# A minibinder for a bacterial cupin type-2 domain-containing protein

The target is a bacterial cupin type-2 domain-containing protein.

Target sequence: MTNSLIRNLFQLIPSSLPHEVFETLAETSTIKIERIISKGHHSPENFWYDQEQTEWVLLLKGQAHLEFEQGIIELNPGDYLTIAAHQKHRVAWTTPEQETLWLVVFYDEGYQLKAGQI

Starting binder sequence: GKSLEELLEELEEEMENAKSTTEIQRAYAQIVSYMEDEVEENEDKLSEEERERMEKEFYEIAEKFRELAKKLQQ

Folding the sequences together gives this model.
Amino acid sequence: MTNSLIRNLFQLIPSSLPHEVFETLAETSTIKIERIISKGHHSPENFWYDQEQTEWVLLLKGQAHLEFEQGIIELNPGDYLTIAAHQKHRVAWTTPEQETLWLVVFYDEGYQLKAGQI
Amino acid sequence: GKSLEELLEELEEEMENAKSTTEIQRAYAQIVSYMEDEVEENEDKLSEEERERMEKEFYEIAEKFRELAKKLQQ
């Protein structure tokens, strides 16, 4: 029908990013889909996320380092992984050279994904 | 744009209005990141009194974070 039904994750990026932007794309009681926009932002010292839901994470653009208790992994465009509920993690680094675009899906543990699981 | 103080006020409001522990954690992380960046960028310029004030602010926001997260889990 019209282009108004189509949205593009690479469009409508704010020109100023004083902090990360979290945008809900779709949401039910059990699933949340978000776009996250970073540019040089990272988690503060000694801070760890500890979340109720499983998080599937895809990096679409940019570059980032995620830190887990076991070590740091590097993400490049096209990389994805699954972070289990309550698995501690933090964003150690995102490139300041361009926007980093993340697509994330939060869901409850009764749901199984076959690929990208860690 | 917005001043650092305005941004911090908005983030504190986001933290207070958050509906999940994830949202609280995100707002808190952003607030602390800004405060840490401010200290790092001005490390040589801060007086002892300014450093003590900033340390008190770190403590106060951490305490607020813990109280809000506790309320949501109840």

All structures and binding outcomes here are computational predictions, and none comes from an assay.

## Helix 2 and the target's aromatic residues

Step 1. If Y28L is tested, it should come out far behind the starting design, which is the current lead. Binder Y28 sits on helix 2 and rests against target F47. Leucine is still hydrophobic, but the variant has no reliably predicted bound position, which suggests that F47 needs the broad, flat face of a ring as its partner.

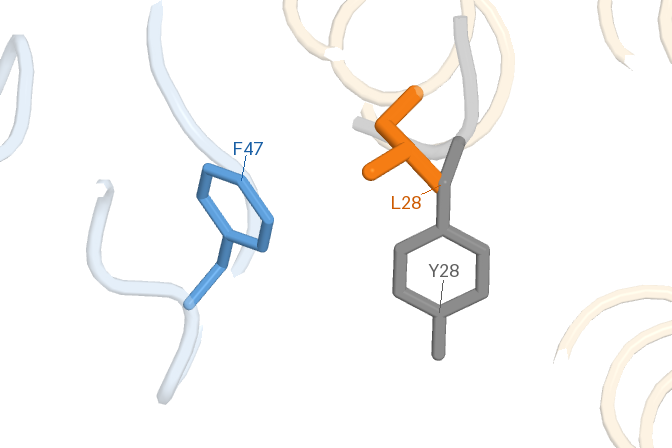
Y28L laid onto the earlier design's pose beside target F47, with the old side chain in gray, the new one in orange and the target in blue. Each close-up shows one of several predicted models, with close polar atoms joined by dashes; the discussion ignores those that don't recur across predictions.

Step 2. Judged against the current lead, the L11F+Y28E variant's predicted hold on the target is looser. Binder L11, on helix 1, has no stable contact to lose, whereas Y28E puts a charge where a ring meets target F47. That is the likelier cause, although the substitutions come together and the new complex cannot be modelled with confidence.

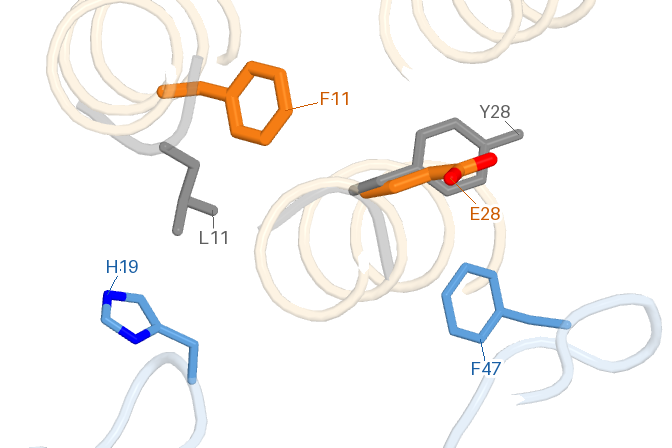
Y28E and L11F, with target H19 and F47.

Step 3. E23R+Q25N+Y34A in the binder is predicted to weaken binding greatly. In the lead, binder E23 forms a salt bridge with target K32, binder Q25 lies against target F47 and Y49 and hydrogen-bonds to the D50 backbone, and binder Y34 contacts target P18 and H19. The variant reverses the charge at the first position, shortens the second and removes the ring from the third. No dependable pose emerges, and any of the three could be responsible.

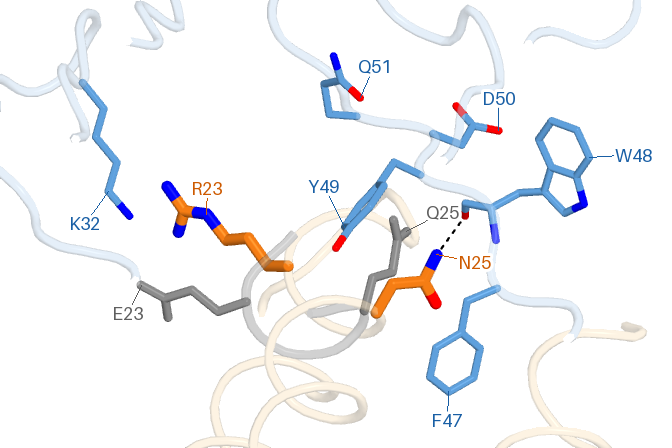
Q25N and E23R, with target K32 and the loop from F47 to Q51.

Step 4. The modelled interface after R26A+Y34W is plausibly much less stable. Binder R26 does two jobs, lying against target F22 and Y49 while pairing its charge with target E34. Alanine can do neither, and the bulkier tryptophan may fit poorly beside target P18 and H19. The variant's placement is uncertain, and the two effects cannot be separated.

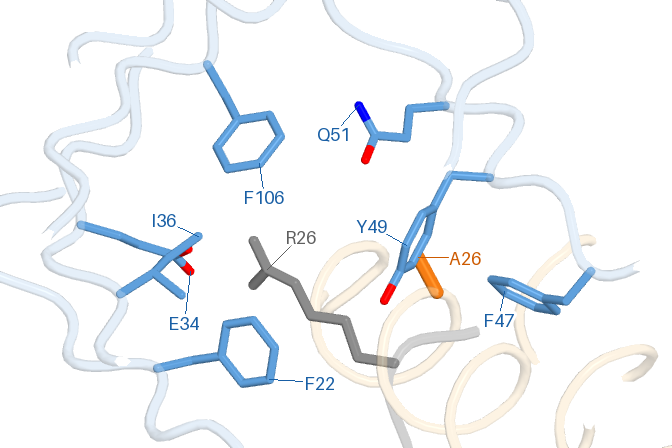
R26A laid onto the earlier design's pose, among target residues including F22, E34, Y49 and F106.

## The target's P44 loop and its K32 and E34 pair

Step 5. If V32L is tested, it should come out ahead of the current lead. Binder position 32, on helix 2, touches target P44 both before and after. Leucine reaches farther than valine and is more at home in a helix, so it may cover the nonpolar proline ring better or steady the binding helix. Although binder R26 loses its contact with target Y49, this variant becomes the current lead.

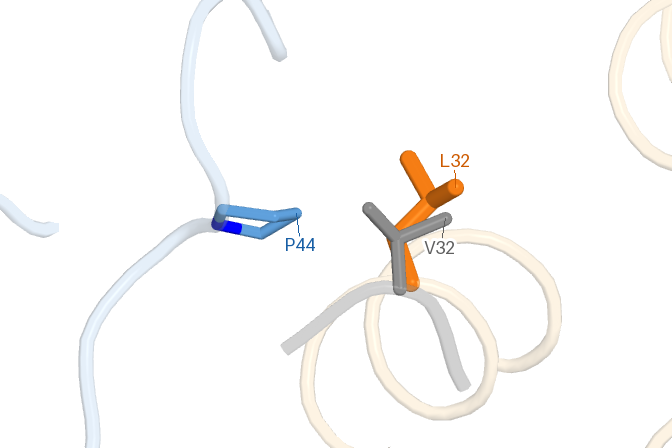
V32L, with target P44.

Step 6. Against the current lead, the E23D+I61H+K64A variant has a looser computed hold on the target. Binder D23 keeps the salt bridge to target K32, and positions 61 and 64 on helix 3 make no lasting target contact in either form. Binder L32 gains contact with target F47 and binder Q73 with target E52, while binder Y34 loses its packing against target H19. These mixed changes do not identify a cause.

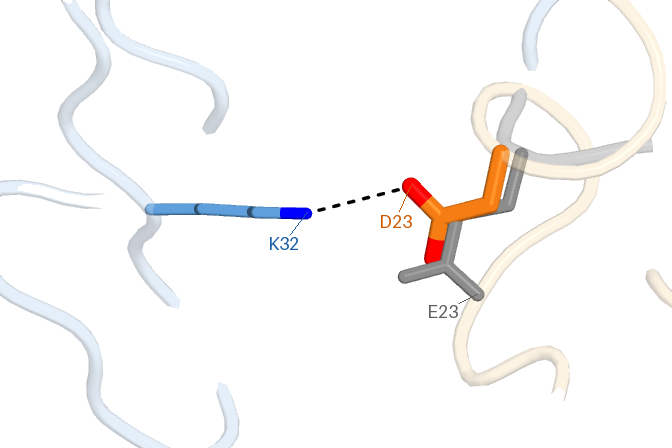
E23D, with target K32.

Step 7. R26K+Q30I+S33A in the binder is expected to weaken binding sharply. Binder K26 still meets target F22 and E34, and A33, like the serine, only grazes target H42 and P44. Binder I30 stays against target H19 and trades a hydrogen bond to the E20 backbone for contact with F22. Binder E23 also comes near the like charge of target E27. One possible reading is that lysine cannot replace arginine's flat guanidinium group, but this step does not isolate it.

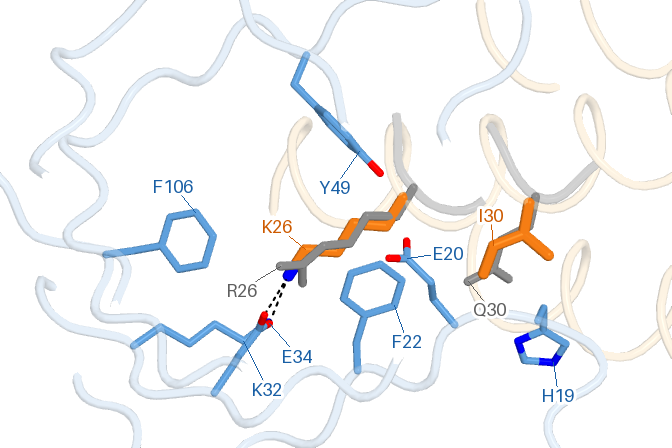
R26K and Q30I, with target residues including H19, E20, F22, K32 and E34.

## Helices 1 and 2, and the surface around target F22 and F47

Step 8. The predicted interface after Y28V is plausibly far less stable. Valine is short and branches close to the backbone, so it probably cannot cover target F47 as tyrosine does, and the binder finds no convincing pose. Together with Y28L, this suggests that hydrophobicity alone is not enough at binder position 28.

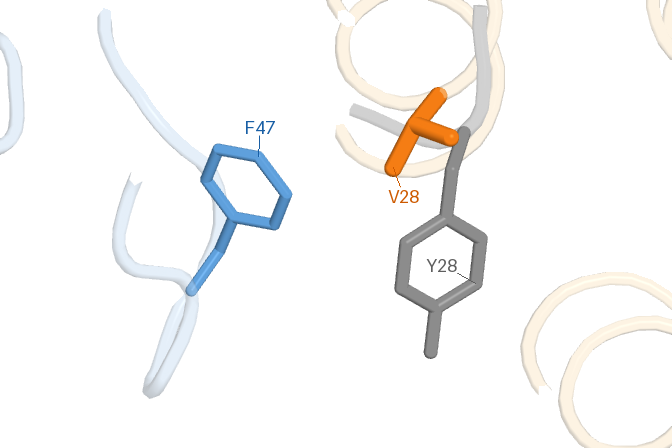
Y28V laid onto the earlier design's pose, with target F47.

Step 9. If E12A is tested, it should fall behind the current lead. Neither side chain at this helix 1 position touches the target consistently, and the one new contact is between binder T21 and target E52. The contacts do not explain the loss.

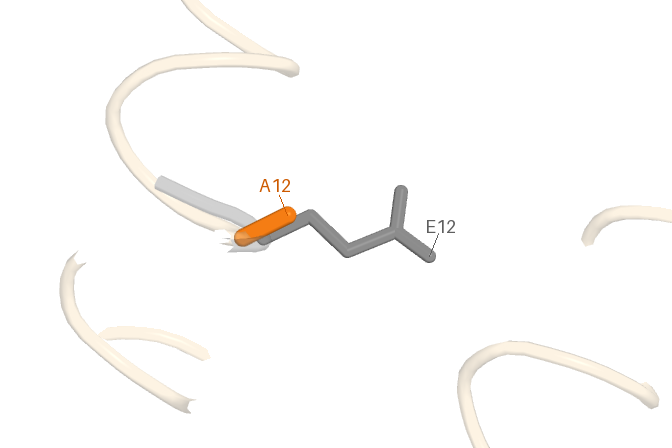
E12A, with no target residue close enough to draw.

Step 10. Compared with the current lead, E23Q+R26Y+L32I gives a much looser predicted hold. It removes the binder charges that pair with target K32 and E34, and reshapes the side chain against target P44. The binder can no longer be placed reliably. Losing both salt bridges is a reasonable explanation, though isoleucine may contribute.

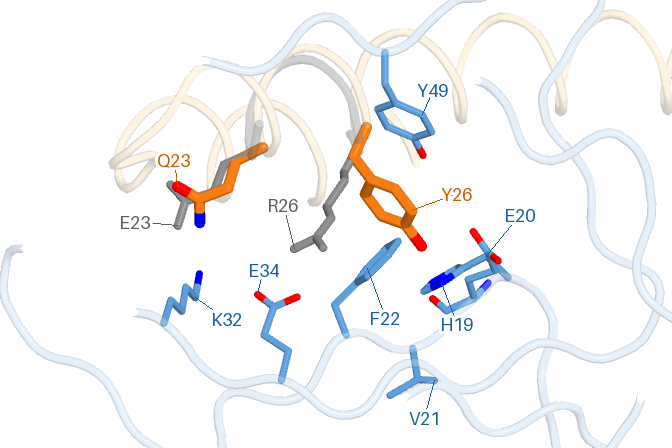
R26Y and E23Q laid onto the earlier design's pose, with target residues including F22, K32, E34 and Y49.

Step 11. R26I in the binder is computed to weaken binding severely. Isoleucine offers nonpolar surface to target F22 but lacks arginine's reach and its charge for target E34, and no trustworthy pose results. Because this substitution comes alone, it is the clearest evidence that the predicted complex depends on binder R26.

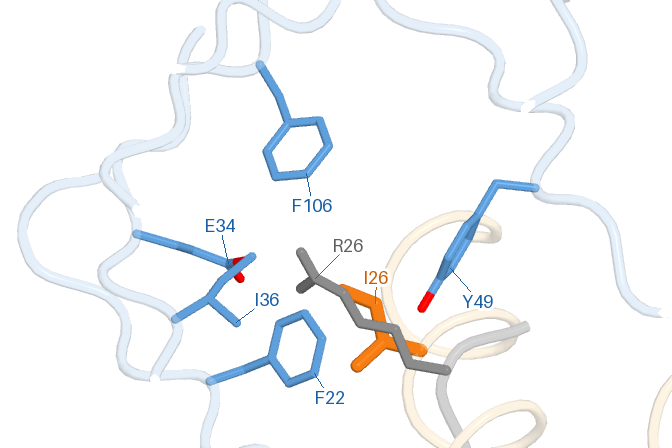
R26I, with target F22, E34, I36, Y49 and F106.

## The ends of the helix 2 contact and the target's H19 loop

Step 12. After T22E+Q30Y, the modelled interface is plausibly much less stable. Binder E22 keeps threonine's contact with target F106 and gains a salt bridge to target K32, but sits near the negative target E34. Binder Y30 meets target H19 without glutamine's hydrogen bond to the E20 backbone, and binder Y34 loses its own H19 contact. Repulsion or crowding may outweigh the gains, which include a hydrogen bond from binder T21 to target E52.

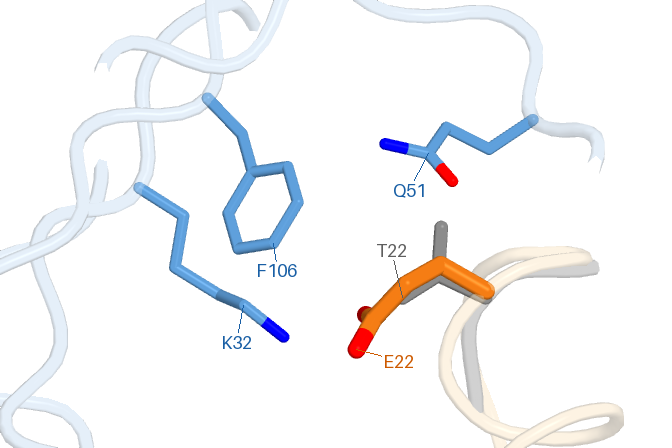
T22E, with target K32, Q51 and F106.

Step 13. If R26S+Y34L is tested, it should trail the current lead by a wide margin. Binder S26 still touches target F22 but has no salt bridge to target E34. Binder L34 only brushes target P18 and H19, and has no hydroxyl to bond with the P18 backbone. Binder L7 and L11 now reach that loop, apparently without making up the loss, and binder E23 again approaches target E27.

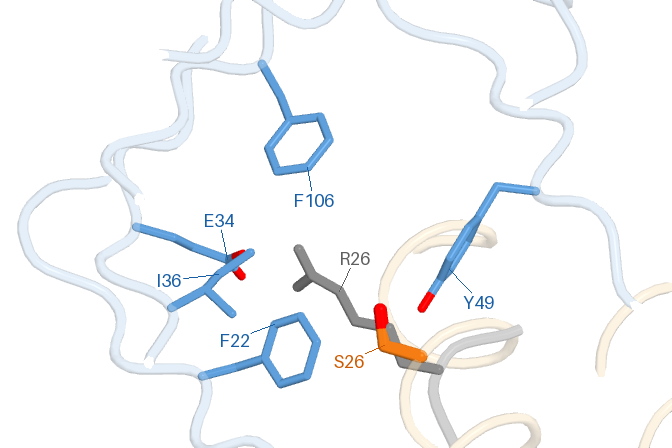
R26S, with target F22, E34, I36, Y49 and F106.

Step 14. Judged against the current lead, the A29M+S33I+Y34N variant's expected hold is far looser. Binder M29 adds target F22 to alanine's contacts with P44 and F47, and binder I33 settles against P44. However, binder N34 loses touch with the target, and binder E36 gives up both target P44 and its hydrogen bond to the E45 backbone. The larger side chains may push the helix off this loop, or the missing tyrosine may matter more.

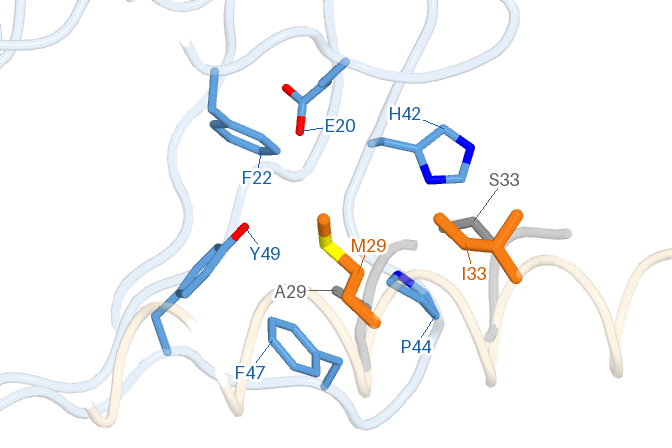
A29M and S33I, with target E20, F22, H42, P44, F47 and Y49.

## Helix 3 and the rim of the interface

Step 15. E50D+R51F in the binder is predicted to leave binding about as it is. Both positions lie on helix 3 and have no persistent target contact before or after, which fits the neutral result. The current lead is kept.

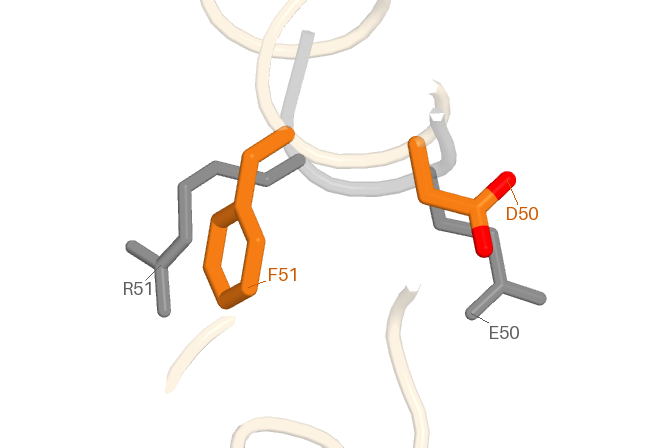
E50D and R51F, with no target residue close enough to draw.

Step 16. The computed interface after Q30I+Y59K+A62G is plausibly more stable, and all three substitutions are carried forward. Binder I30 rests against target H19 and gives up the hydrogen bond to the E20 backbone, so a nonpolar side chain seems sufficient here. Binder positions 59 and 62 have no steady partner on the target, and the contacts do not show where the gain arises. Since Q30I also appears in step 7, the loss there probably involves its companions.

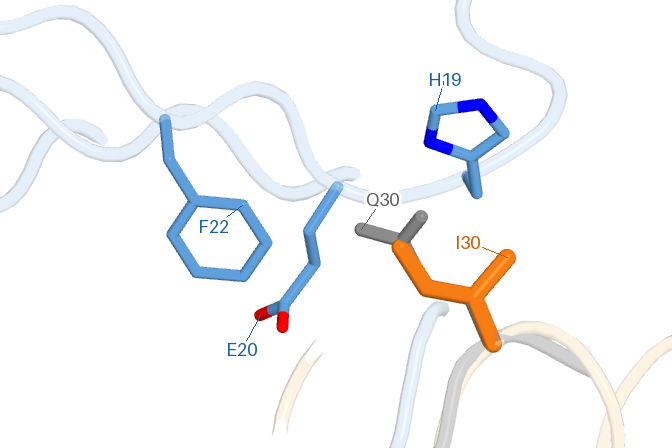
Q30I, with target H19, E20 and F22.

Step 17. If E23D+A69M is tested, it should come out ahead, and this variant becomes the current lead. Binder D23 retains the salt bridge to target K32, despite lying near target E34. Binder M69, on helix 3, makes no regular target contact, but target E52 gains packing from binder T21 and a hydrogen bond from binder Q73, which may explain the improvement. E23D is also part of the setback in step 6, so it cannot take the credit alone.

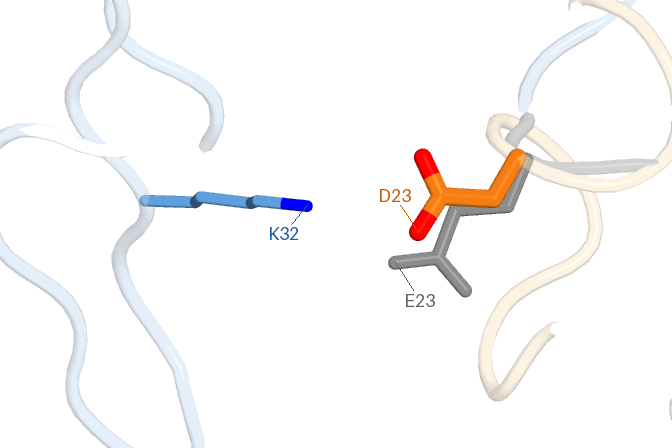
E23D, with target K32.

Step 18. Set against the current lead, the S3T+R66E variant's predicted hold is neither appreciably firmer nor looser. Binder position 3 is in a loop and position 66 is on helix 3. Neither engages the target in either form, which may be why even a charge reversal is tolerated. The pair is not kept.

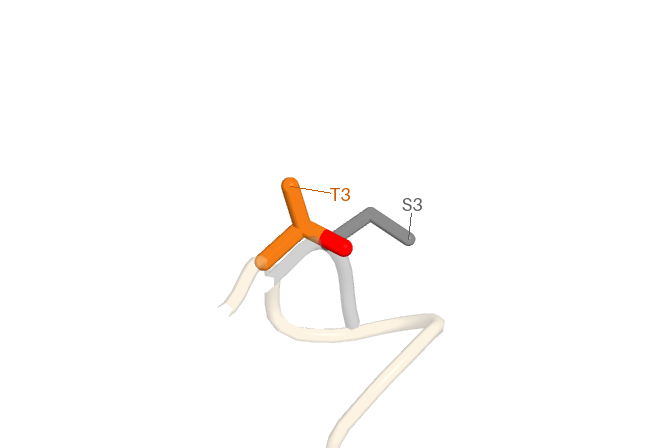
S3T, with no target residue close enough to draw.

Step 19. E48D+Q73K in the binder is expected to leave binding roughly unchanged. Binder position 48 has no steady target contact, while K73 replaces glutamine's hydrogen bond to target E52 with a salt bridge. Charge pairs exposed to water often add little, which may be the case here. The current lead stays.

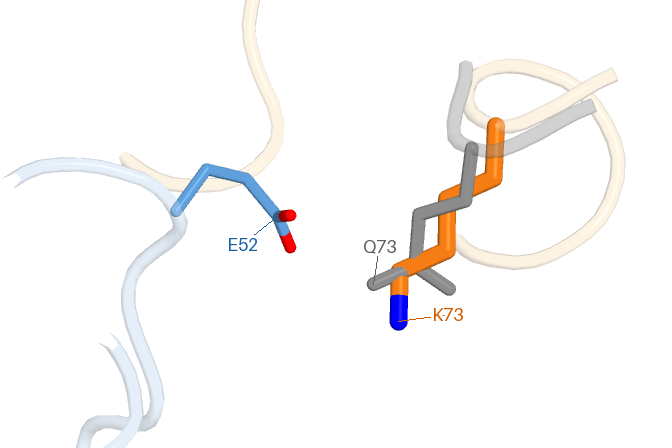
Q73K, with target E52.

## The whole interface

The best design is the lead from step 17, carrying E23D+Q30I+V32L+Y59K+A62G+A69M. It is predicted to bind far better than the starting design, and its interface is modelled with confidence.

Final binder sequence: GKSLEELLEELEEEMENAKSTTDIQRAYAIILSYMEDEVEENEDKLSEEERERMEKEFKEIGEKFRELMKKLQQ

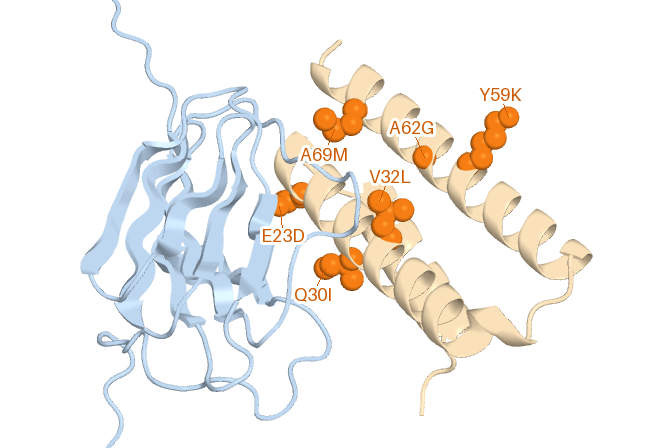
The final complex, with the target in pale blue, the binder in pale orange and the side chains that differ from the start as orange spheres.

The predictions favor an interface carried by helix 2, with the strongest evidence at binder positions 26 and 28. Position 26 calls for arginine, which in the final model lies against target F22, Y49 and F106 and pairs with E34. Position 28 calls for tyrosine against target F47. Leucine is preferred to valine at binder position 32, against target P44, and this is the only gain traced to a single substitution.

Around these, the favored binder has an acidic residue at 23 for target K32, and I30 and Y34 against target H19. It keeps T22 against target Q51 and F106, Q25 for the target's D50 backbone, a small A29 against target P44 and F47, and E36 for the target's E45 backbone. At the rim, binder T21 and Q73 meet target E52. These preferences are less certain, because the positions change only in combination or not at all.

The predictions argue against replacing binder R26 or exchanging the Y28 ring for an aliphatic or acidic side chain. More tentatively, they discourage replacing binder Y34 or adding bulk at 29 and 33, and they give no reason to give up established contacts for new ones. Positions without target contacts often tolerate change, but E12A shows that even these can carry a predicted cost.